Interviewer: The target is a protein N-acetyltransferase of the RimJ/RimL family, from Pseudonocardiaceae.

Target sequence: MIEFRPWSEADAAWYAEQAKDEQILRWTTDSPDLTAEDVRTAIAALPGDALAWMIVDAETGEPLGNAAVDVKDGIAEPSYWVAAPARGRGVATAALREMCARSVAAGAERVEVIIHRDNAASTRVAENVGFVAVRDFEHPKLGPCVRYRWDG

Starting minibinder: FFEYVLSYFSEEEQRKIFRSARRYIRQGNGSKFTKRIYRFMVENGYDDDDDDDDDDDDEDNKLFAQFLARKIFYGKGVAV

Backbone model:
């Protein structure tokens, strides 16, 4: 069972270390040269109502991942990654469902997620949650991606 | 990708972000990431001639922090 917790500046070192993971760097826009200080600065700039969270184990408080929703022009775009030690535990599916719920609560008209074409595991997660593919495109950082829309 | 994230900021705000990054680097406090964003902005036409000794502006630093937050947390794609 997961919970979304607001980021704390004390979490910055964990973020910076996990973001060096090969899978996170391969499939997301994270950078291997981020420092804890860079992340701490970013956390301090988040407004109190930011749709950006640490994913934690609800029972133990174990940090599991990163989740955020960017809302623009009525379209919510979830982003997430699961930390390497937390993989294979259904975290991504639970997180994406929660982000859809929070997107609707924030007034989004649609929810769309971007997934690298070759990222089969994340594609299965999106399909299990109820997303459908709508178009291929070339992402300026990630390369060939597919945009998925949640039919809700 | 930096260009896309910067597009969330006005041209005046982008100049403030640039000044903050430059200040961090000149003070010896710039991370590798900060140096990359500074270099990107110089290569894309930001002029290094704006030298203002009184420009230790909290607003510049706040805008830089907001840029970092947008780059780090939003629009990232997904990884299981």
């Amino acid at each position: 069972m997961i919970e979304f917790r607001p980021w704390s500046e004390a979490d910055a070192a964990w973020y910076a270390e996990q973001a060096k993971d090969e899978q996170i760097l391969r499939w997301t826009t994270d950078s291997p040269d981020l420092t804890a200080e860079d992340v701490r600065t970013a956390i301090a700039a988040l407004p109190g109502d930011a749709l950006a969270w640490m994913i934690v184990d609800a029972e133990t408080g174990e940090p599991l991942g990163n989740a955020a929703v960017d809302v623009k022009d009525g379209i919510a775009e979830p982003s997430y990654w699961v930390a390497a030690p937390a993989r294979g535990r259904g975290v991504a599916t639970a997180a994406l469902r929660e982000m859809c719920a929070r997107s609707v609560a924030a007034g989004a008209e649609r929810v769309e997620v971007i997934i690298h074409r070759d990222n089969a595991a994340s594609t299965r997660v999106a399909e299990n949650v109820g997303f459908v593919a709508v178009r291929d495109f070339e992402h300026p950082k990630l390369g060939p991606c597919v945009r998925y829309r949640w039919d809700g | 990708f930096f260009e896309y994230v910067l597009s969330y900021f006005s041209e005046e705000e982008q100049r403030k972000i640039f000044r903050s990054a430059r200040r961090y680097i000149r003070q010896g406090n710039g991370s590798k990431f900060t140096k990359r964003i500074y270099r990107f902005m110089v290569e894309n036409g930001y002029d290094d001639d704006d030298d203002d000794d009184d420009d230790d502006d909290d607003e510049d630093n706040k805008l830089f922090a907001q840029f970092l937050a947008r780059k780090i947390f939003y629009g990232k794609g997904v990884a299981v």

Designer: Every structure and change in binding described here is a prediction, not a measurement.

Interviewer: What do the binder substitutions K32I and I72V do?

Designer: Computed binding hardly moves, so the starting design remains the incumbent, our best so far. Ile32 still rests against target Asp33. The shorter Val72 keeps target Tyr15 and Leu34 while trading Val39 for Ala42.

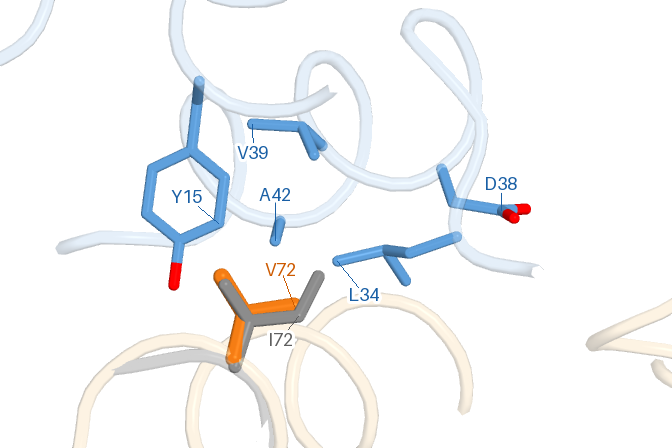
I72V, with the old side chain gray, the new one orange, and target residues including Tyr15, Leu34 and Val39 blue. These views use one predicted model apiece and draw its polar contacts as dashes; the discussion ignores those that don't recur across predictions.

Interviewer: And F73E?

Designer: It is predicted to bind worse. Binder Phe73, in helix 4, nestles among target Trp7, Tyr15, Ala42, Ile43, Leu46 and Ala52. Glutamate gives these up and touches only Ala50, probably because a charge is costly to bury in a hydrophobic pocket.

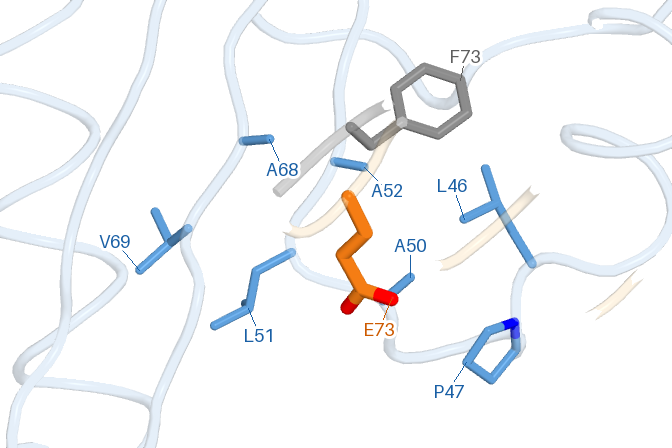
F73E near target Leu46, Ala50 and Ala52.

Interviewer: What about F1H?

Designer: The modelled interface improves, making this variant the incumbent. At the binder's N-terminus, phenylalanine touches target Thr29, His139 and Lys141; histidine keeps Thr29 and Lys141. A more polar ring may suit these polar neighbours, though the contacts alone don't explain the gain.

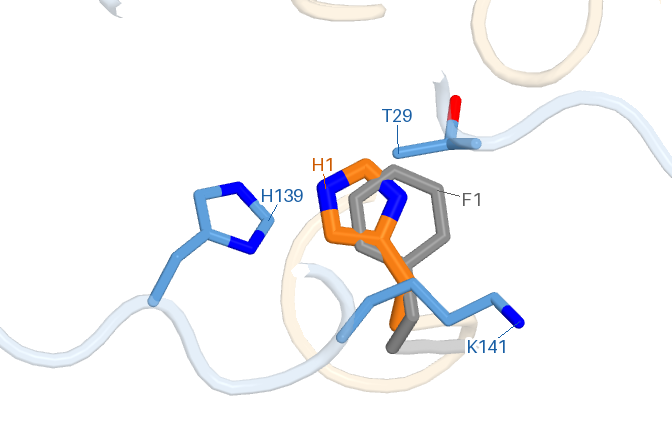
F1H beside target Thr29, His139 and Lys141.

Interviewer: How do A65Y and Q66I fare?

Designer: Predicted binding stays level, and neither is kept. In helix 4, Ala65 only grazes the target, whereas Tyr65 leans on target Thr41. Binder position 66 merely brushes target Ala45 with either side chain.

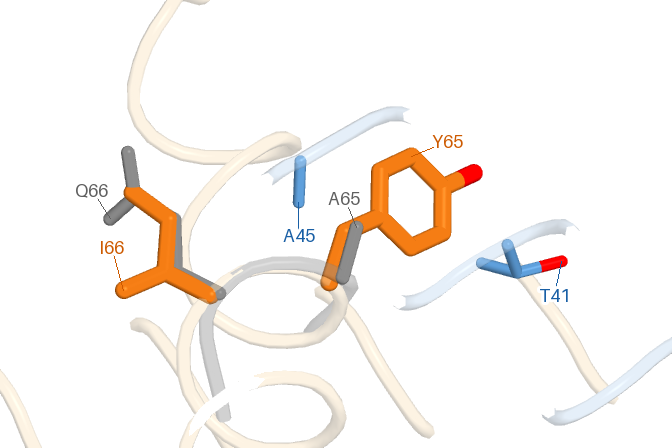
A65Y and Q66I near target Thr41 and Ala45.

Interviewer: K32Y with A69F?

Designer: Computed binding goes down. Tyr32 still meets target Asp33, while Phe69 extends alanine's contact with target Ala42 to Ala45, Leu46 and Pro47. Binder Tyr74 loses target Ala52, so the ring may crowd its neighbours, but neither substitution can be singled out.

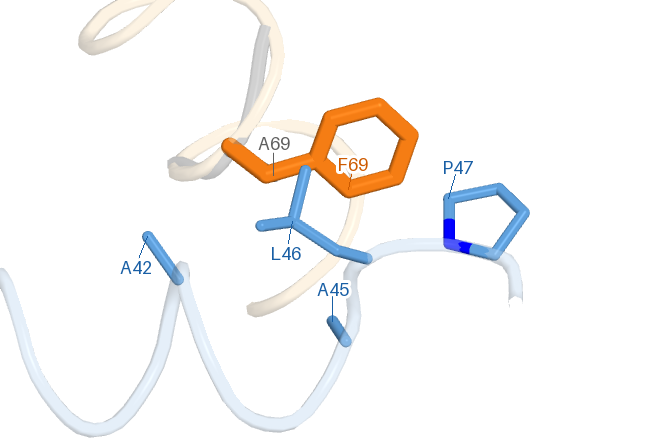
A69F with target Ala42, Ala45, Leu46 and Pro47.

Interviewer: What does F33Y do?

Designer: It leaves predicted binding about the same, and the incumbent stands. Either ring in helix 3 lies against target Ser31, Asp33, Leu34 and Asp38, and the added hydroxyl finds no hydrogen bond to the target.

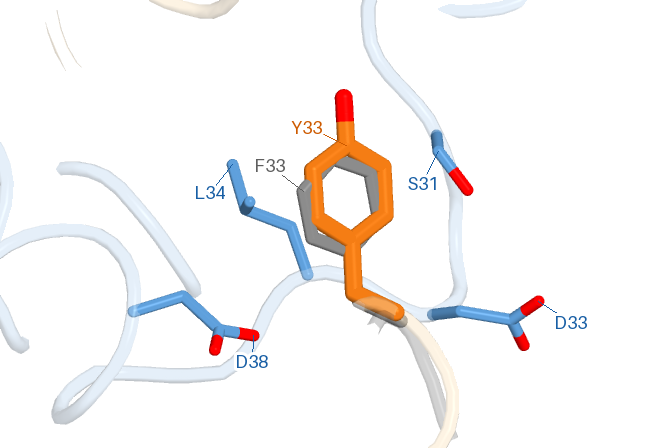
F33Y beside target Ser31, Asp33, Leu34 and Asp38.

Interviewer: And F33L with A69I?

Designer: The modelled interface is no better or worse, so both are set aside. Leu33 retains only target Asp38 from the ring's contacts, while Ile69 reaches beyond target Ala42 to Ala45 and Leu46. Loss and gain may cancel.

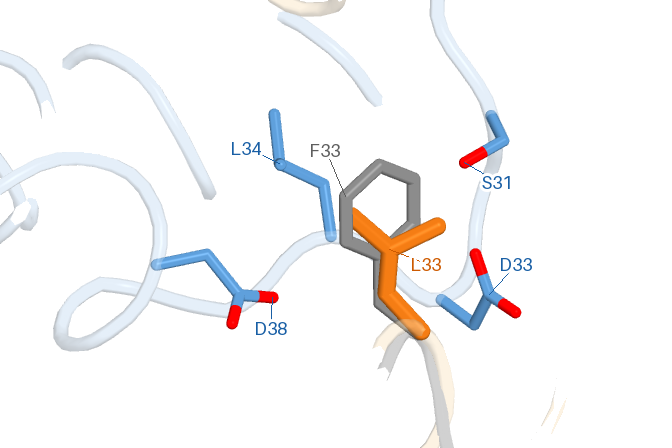
F33L near target Ser31, Asp33, Leu34 and Asp38.

Interviewer: What happens with A65V and L68E?

Designer: This variant is predicted to bind far worse. Val65 settles against target Ala45, but where Leu68 covers target Thr41 and Ala42, Glu68 scarcely reaches Ala42. Hydrogen bonds to target Ser31, Asp38 and Asp70 also disappear. Placing a carboxylate near target Asp38 is a plausible cause, although valine may contribute.

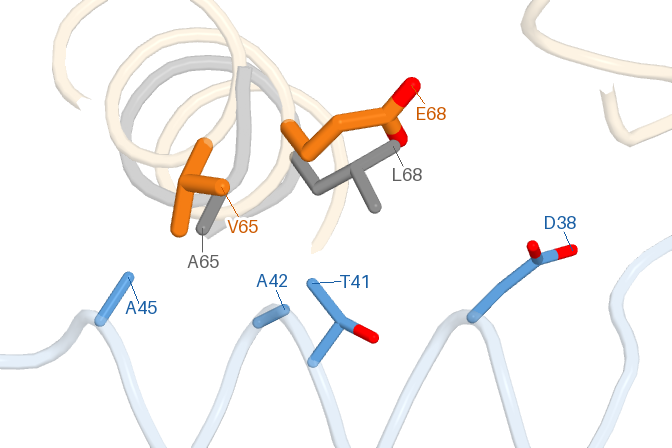
L68E and A65V with target Asp38, Thr41, Ala42 and Ala45.

Interviewer: K32L and Y74S?

Designer: Computed binding holds steady, and the incumbent stays. Leu32 loosens the contact with target Asp33. In the binder's tail, Tyr74 spans target Ala52, Ala68, Val69 and Asp70, while serine keeps only Asp70. New hydrogen bonds elsewhere, including binder Tyr4 to target Asp70, may compensate.

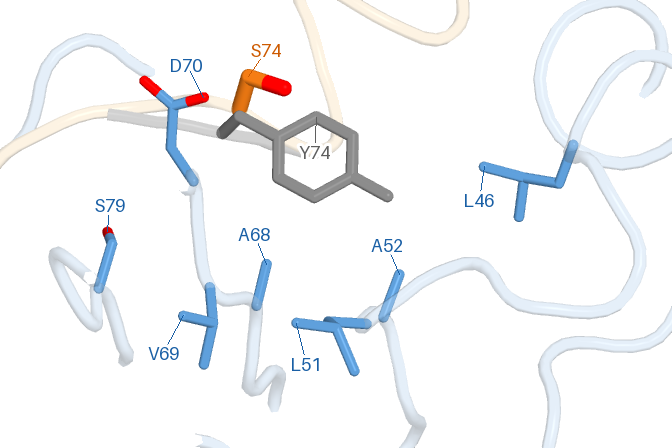
Y74S near target Ala52, Ala68, Val69 and Asp70.

Interviewer: How about A69G with V78A?

Designer: The pair is predicted to diminish binding. Gly69 nearly loses target Ala42, and glycine tends to destabilize helices. In the tail, Ala78 gives up target Ser79 and Ile115 but gains a backbone hydrogen bond to Ser122. Binder Lys76 also loses its salt bridge with target Asp30. Either substitution could be responsible.

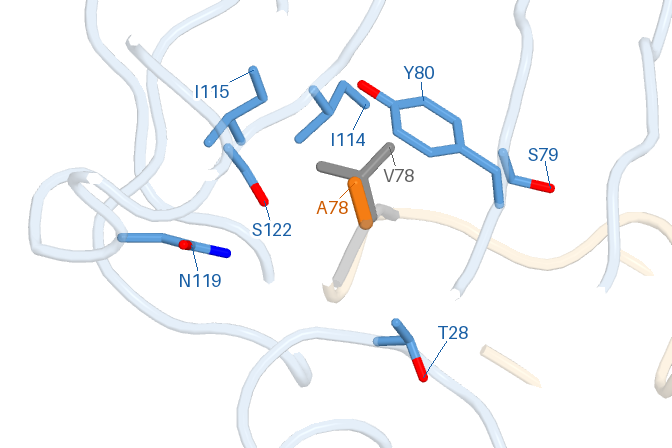
V78A among target Tyr80, Ile115, Asn119 and Ser122.

Interviewer: And A65L alone?

Designer: The modelled interface deteriorates. Leu65 only skims target Thr41 and Ala45, while binder Leu68 comes away from target Thr41 and Ala42. Leucine may disturb its helical neighbour, but size alone isn't the explanation, since the Tyr65 variant is tolerated.

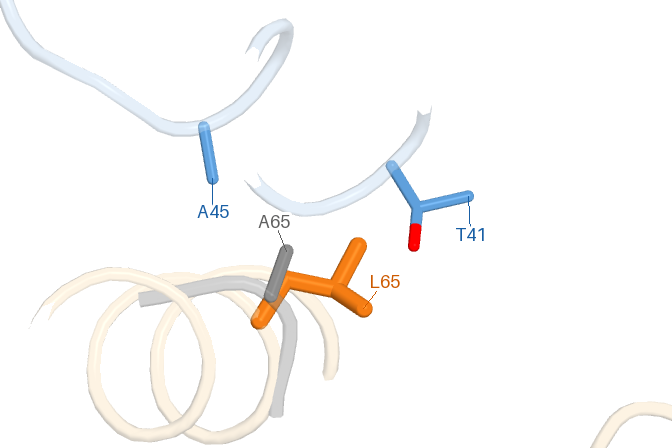
A65L near target Thr41 and Ala45.

Interviewer: What do Y4E and V78S give?

Designer: They are predicted to boost binding, and both join F1H in the incumbent. In helix 1, Tyr4 has no steady target partner, whereas Glu4 hydrogen-bonds to target His139. Ser78 sheds target Ser79 and Ile115, keeps Tyr80 and Asn119, and bonds to Ser122 through both backbone and hydroxyl. Alanine lacks that hydroxyl, which may matter, but the credit can't be divided between the substitutions.

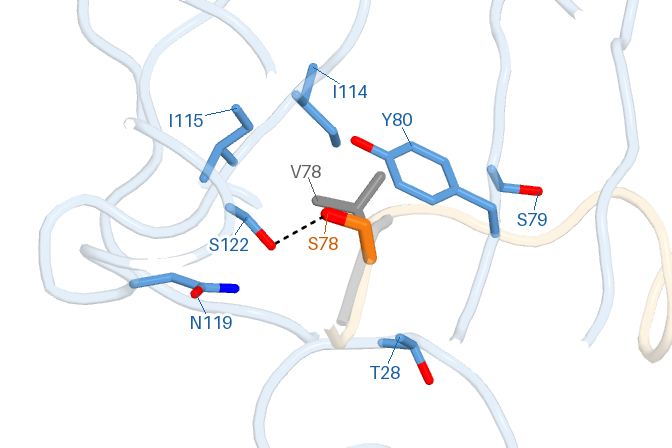
V78S among target Tyr80, Ile115, Asn119 and Ser122.

Interviewer: F73L together with G75P?

Designer: There is little change in computed binding, and neither carries forward. Leu73 loses target Trp7 but stays against Tyr15, Ala42, Ile43 and Leu46, preserving the hydrophobic contact that glutamate forfeits. Pro75 keeps glycine's backbone hydrogen bond to target Ser79 and adds contact with Asp30.

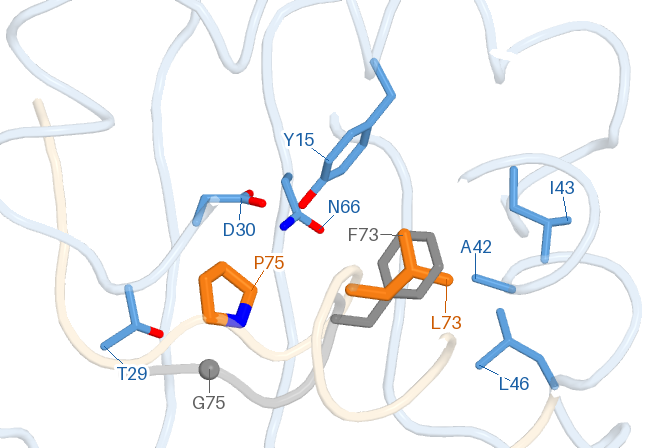
F73L and G75P with target Tyr15, Asp30, Ala42, Ile43 and Leu46.

Interviewer: What about F73Y and S78P?

Designer: Computed binding drops. Tyr73 stays in the pocket, exchanging target Ala42 for Ala52. Pro78 touches target Ile115 and Ser122 but loses serine's hydrogen bonds to the latter, and binder Glu4 loses its bond to target His139. The cost could come from those losses or from burying tyrosine's hydroxyl.

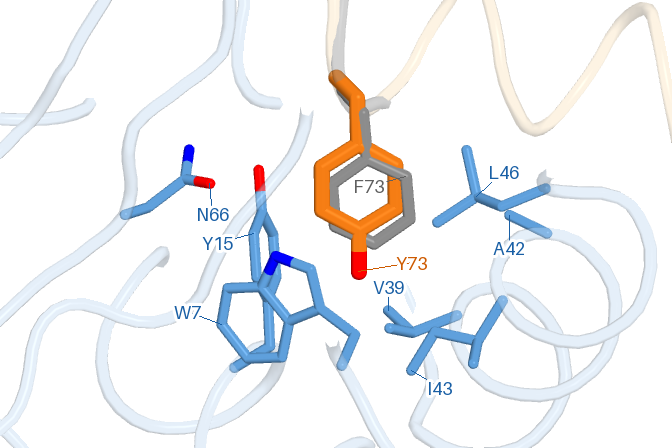
F73Y among target Trp7, Tyr15, Ala42, Ile43 and Leu46.

Interviewer: And F33Y with G75P?

Designer: That combination is predicted to bind worse. Tyr33 keeps phenylalanine's partners, and Pro75 again adds target Asp30. Further along the tail, however, binder Gly77 loses its backbone pairing with target Tyr80, and binder Ala79 leaves target Trp27. The tail may sit less well, though each substitution is tolerated in another setting.

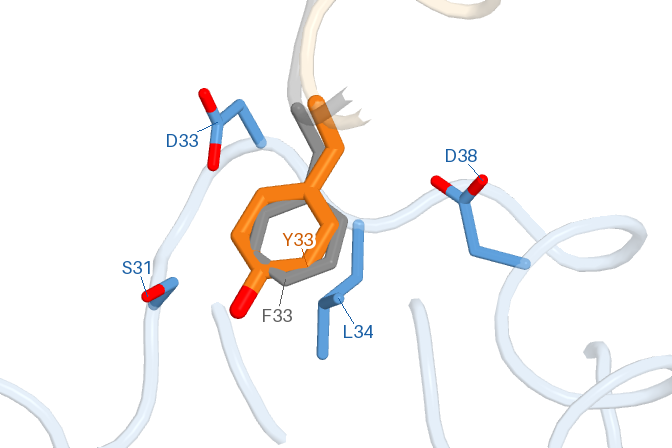
F33Y with target Ser31, Asp33, Leu34 and Asp38.

Interviewer: How does K32L do with Y74F?

Designer: Predicted binding is essentially unchanged, so the incumbent remains. Leu32, like lysine here, hardly reaches target Asp33. Phe74 keeps tyrosine's partners and adds target Leu46 and Leu51, suggesting that the hydroxyl is dispensable and extra contact here brings little.

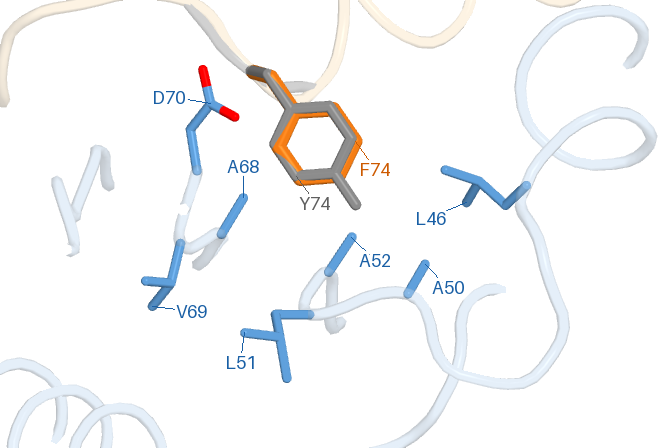
Y74F near target Leu46, Leu51, Ala52 and Asp70.

Interviewer: And F33Y with F73L?

Designer: Together they are predicted to diminish binding. Both new side chains keep their predecessors' target partners, so local contacts don't explain it. Elsewhere, binder His1 loses target Lys141, and binder Lys71 loses its hydrogen bond to target Ser31.

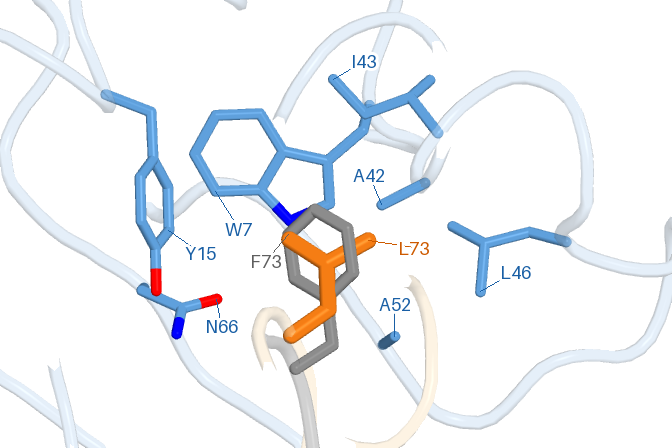
F73L among target Trp7, Tyr15, Ala42, Ile43 and Leu46.

Interviewer: Which design comes out best?

Designer: The one carrying F1H, Y4E and V78S. It is predicted to bind better than the starting design, with a confidently modelled interface.

Final sequence: HFEEVLSYFSEEEQRKIFRSARRYIRQGNGSKFTKRIYRFMVENGYDDDDDDDDDDDDEDNKLFAQFLARKIFYGKGSAV

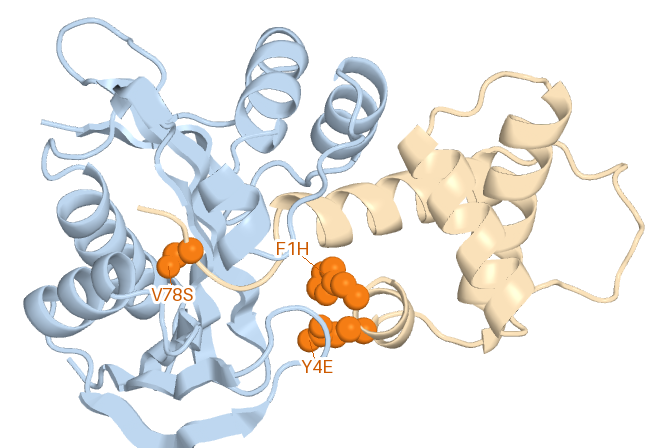
The final complex, with the target pale blue, the binder pale orange, and the side chains from F1H, Y4E and V78S as orange spheres.

Interviewer: What does this target want from a binder?

Designer: The predictions favor a hydrophobic face on helix 4, with binder Leu68, Ile72 and Phe73 against the target surface around Tyr15 and Ala42. Binder Phe33 covers the adjoining target loop. In the tail, binder Lys76, Gly77 and Ala79 pair with the target backbone at Thr29, Tyr80 and Val82, though no variant substitutes them. Around this core, polar side chains are favored: histidine at binder position 1, and Glu4 together with Ser78, reaching target His139 and Ser122.

Binder positions 32 and 74 appear permissive. The predictions argue against glutamate at 73 and leucine at 65 and, from paired substitutions only, against glutamate at 68, glycine or phenylalanine at 69, and Tyr73 with Pro78. They also discourage combining Tyr33 with Leu73 or Pro75, even though each is tolerated in another variant.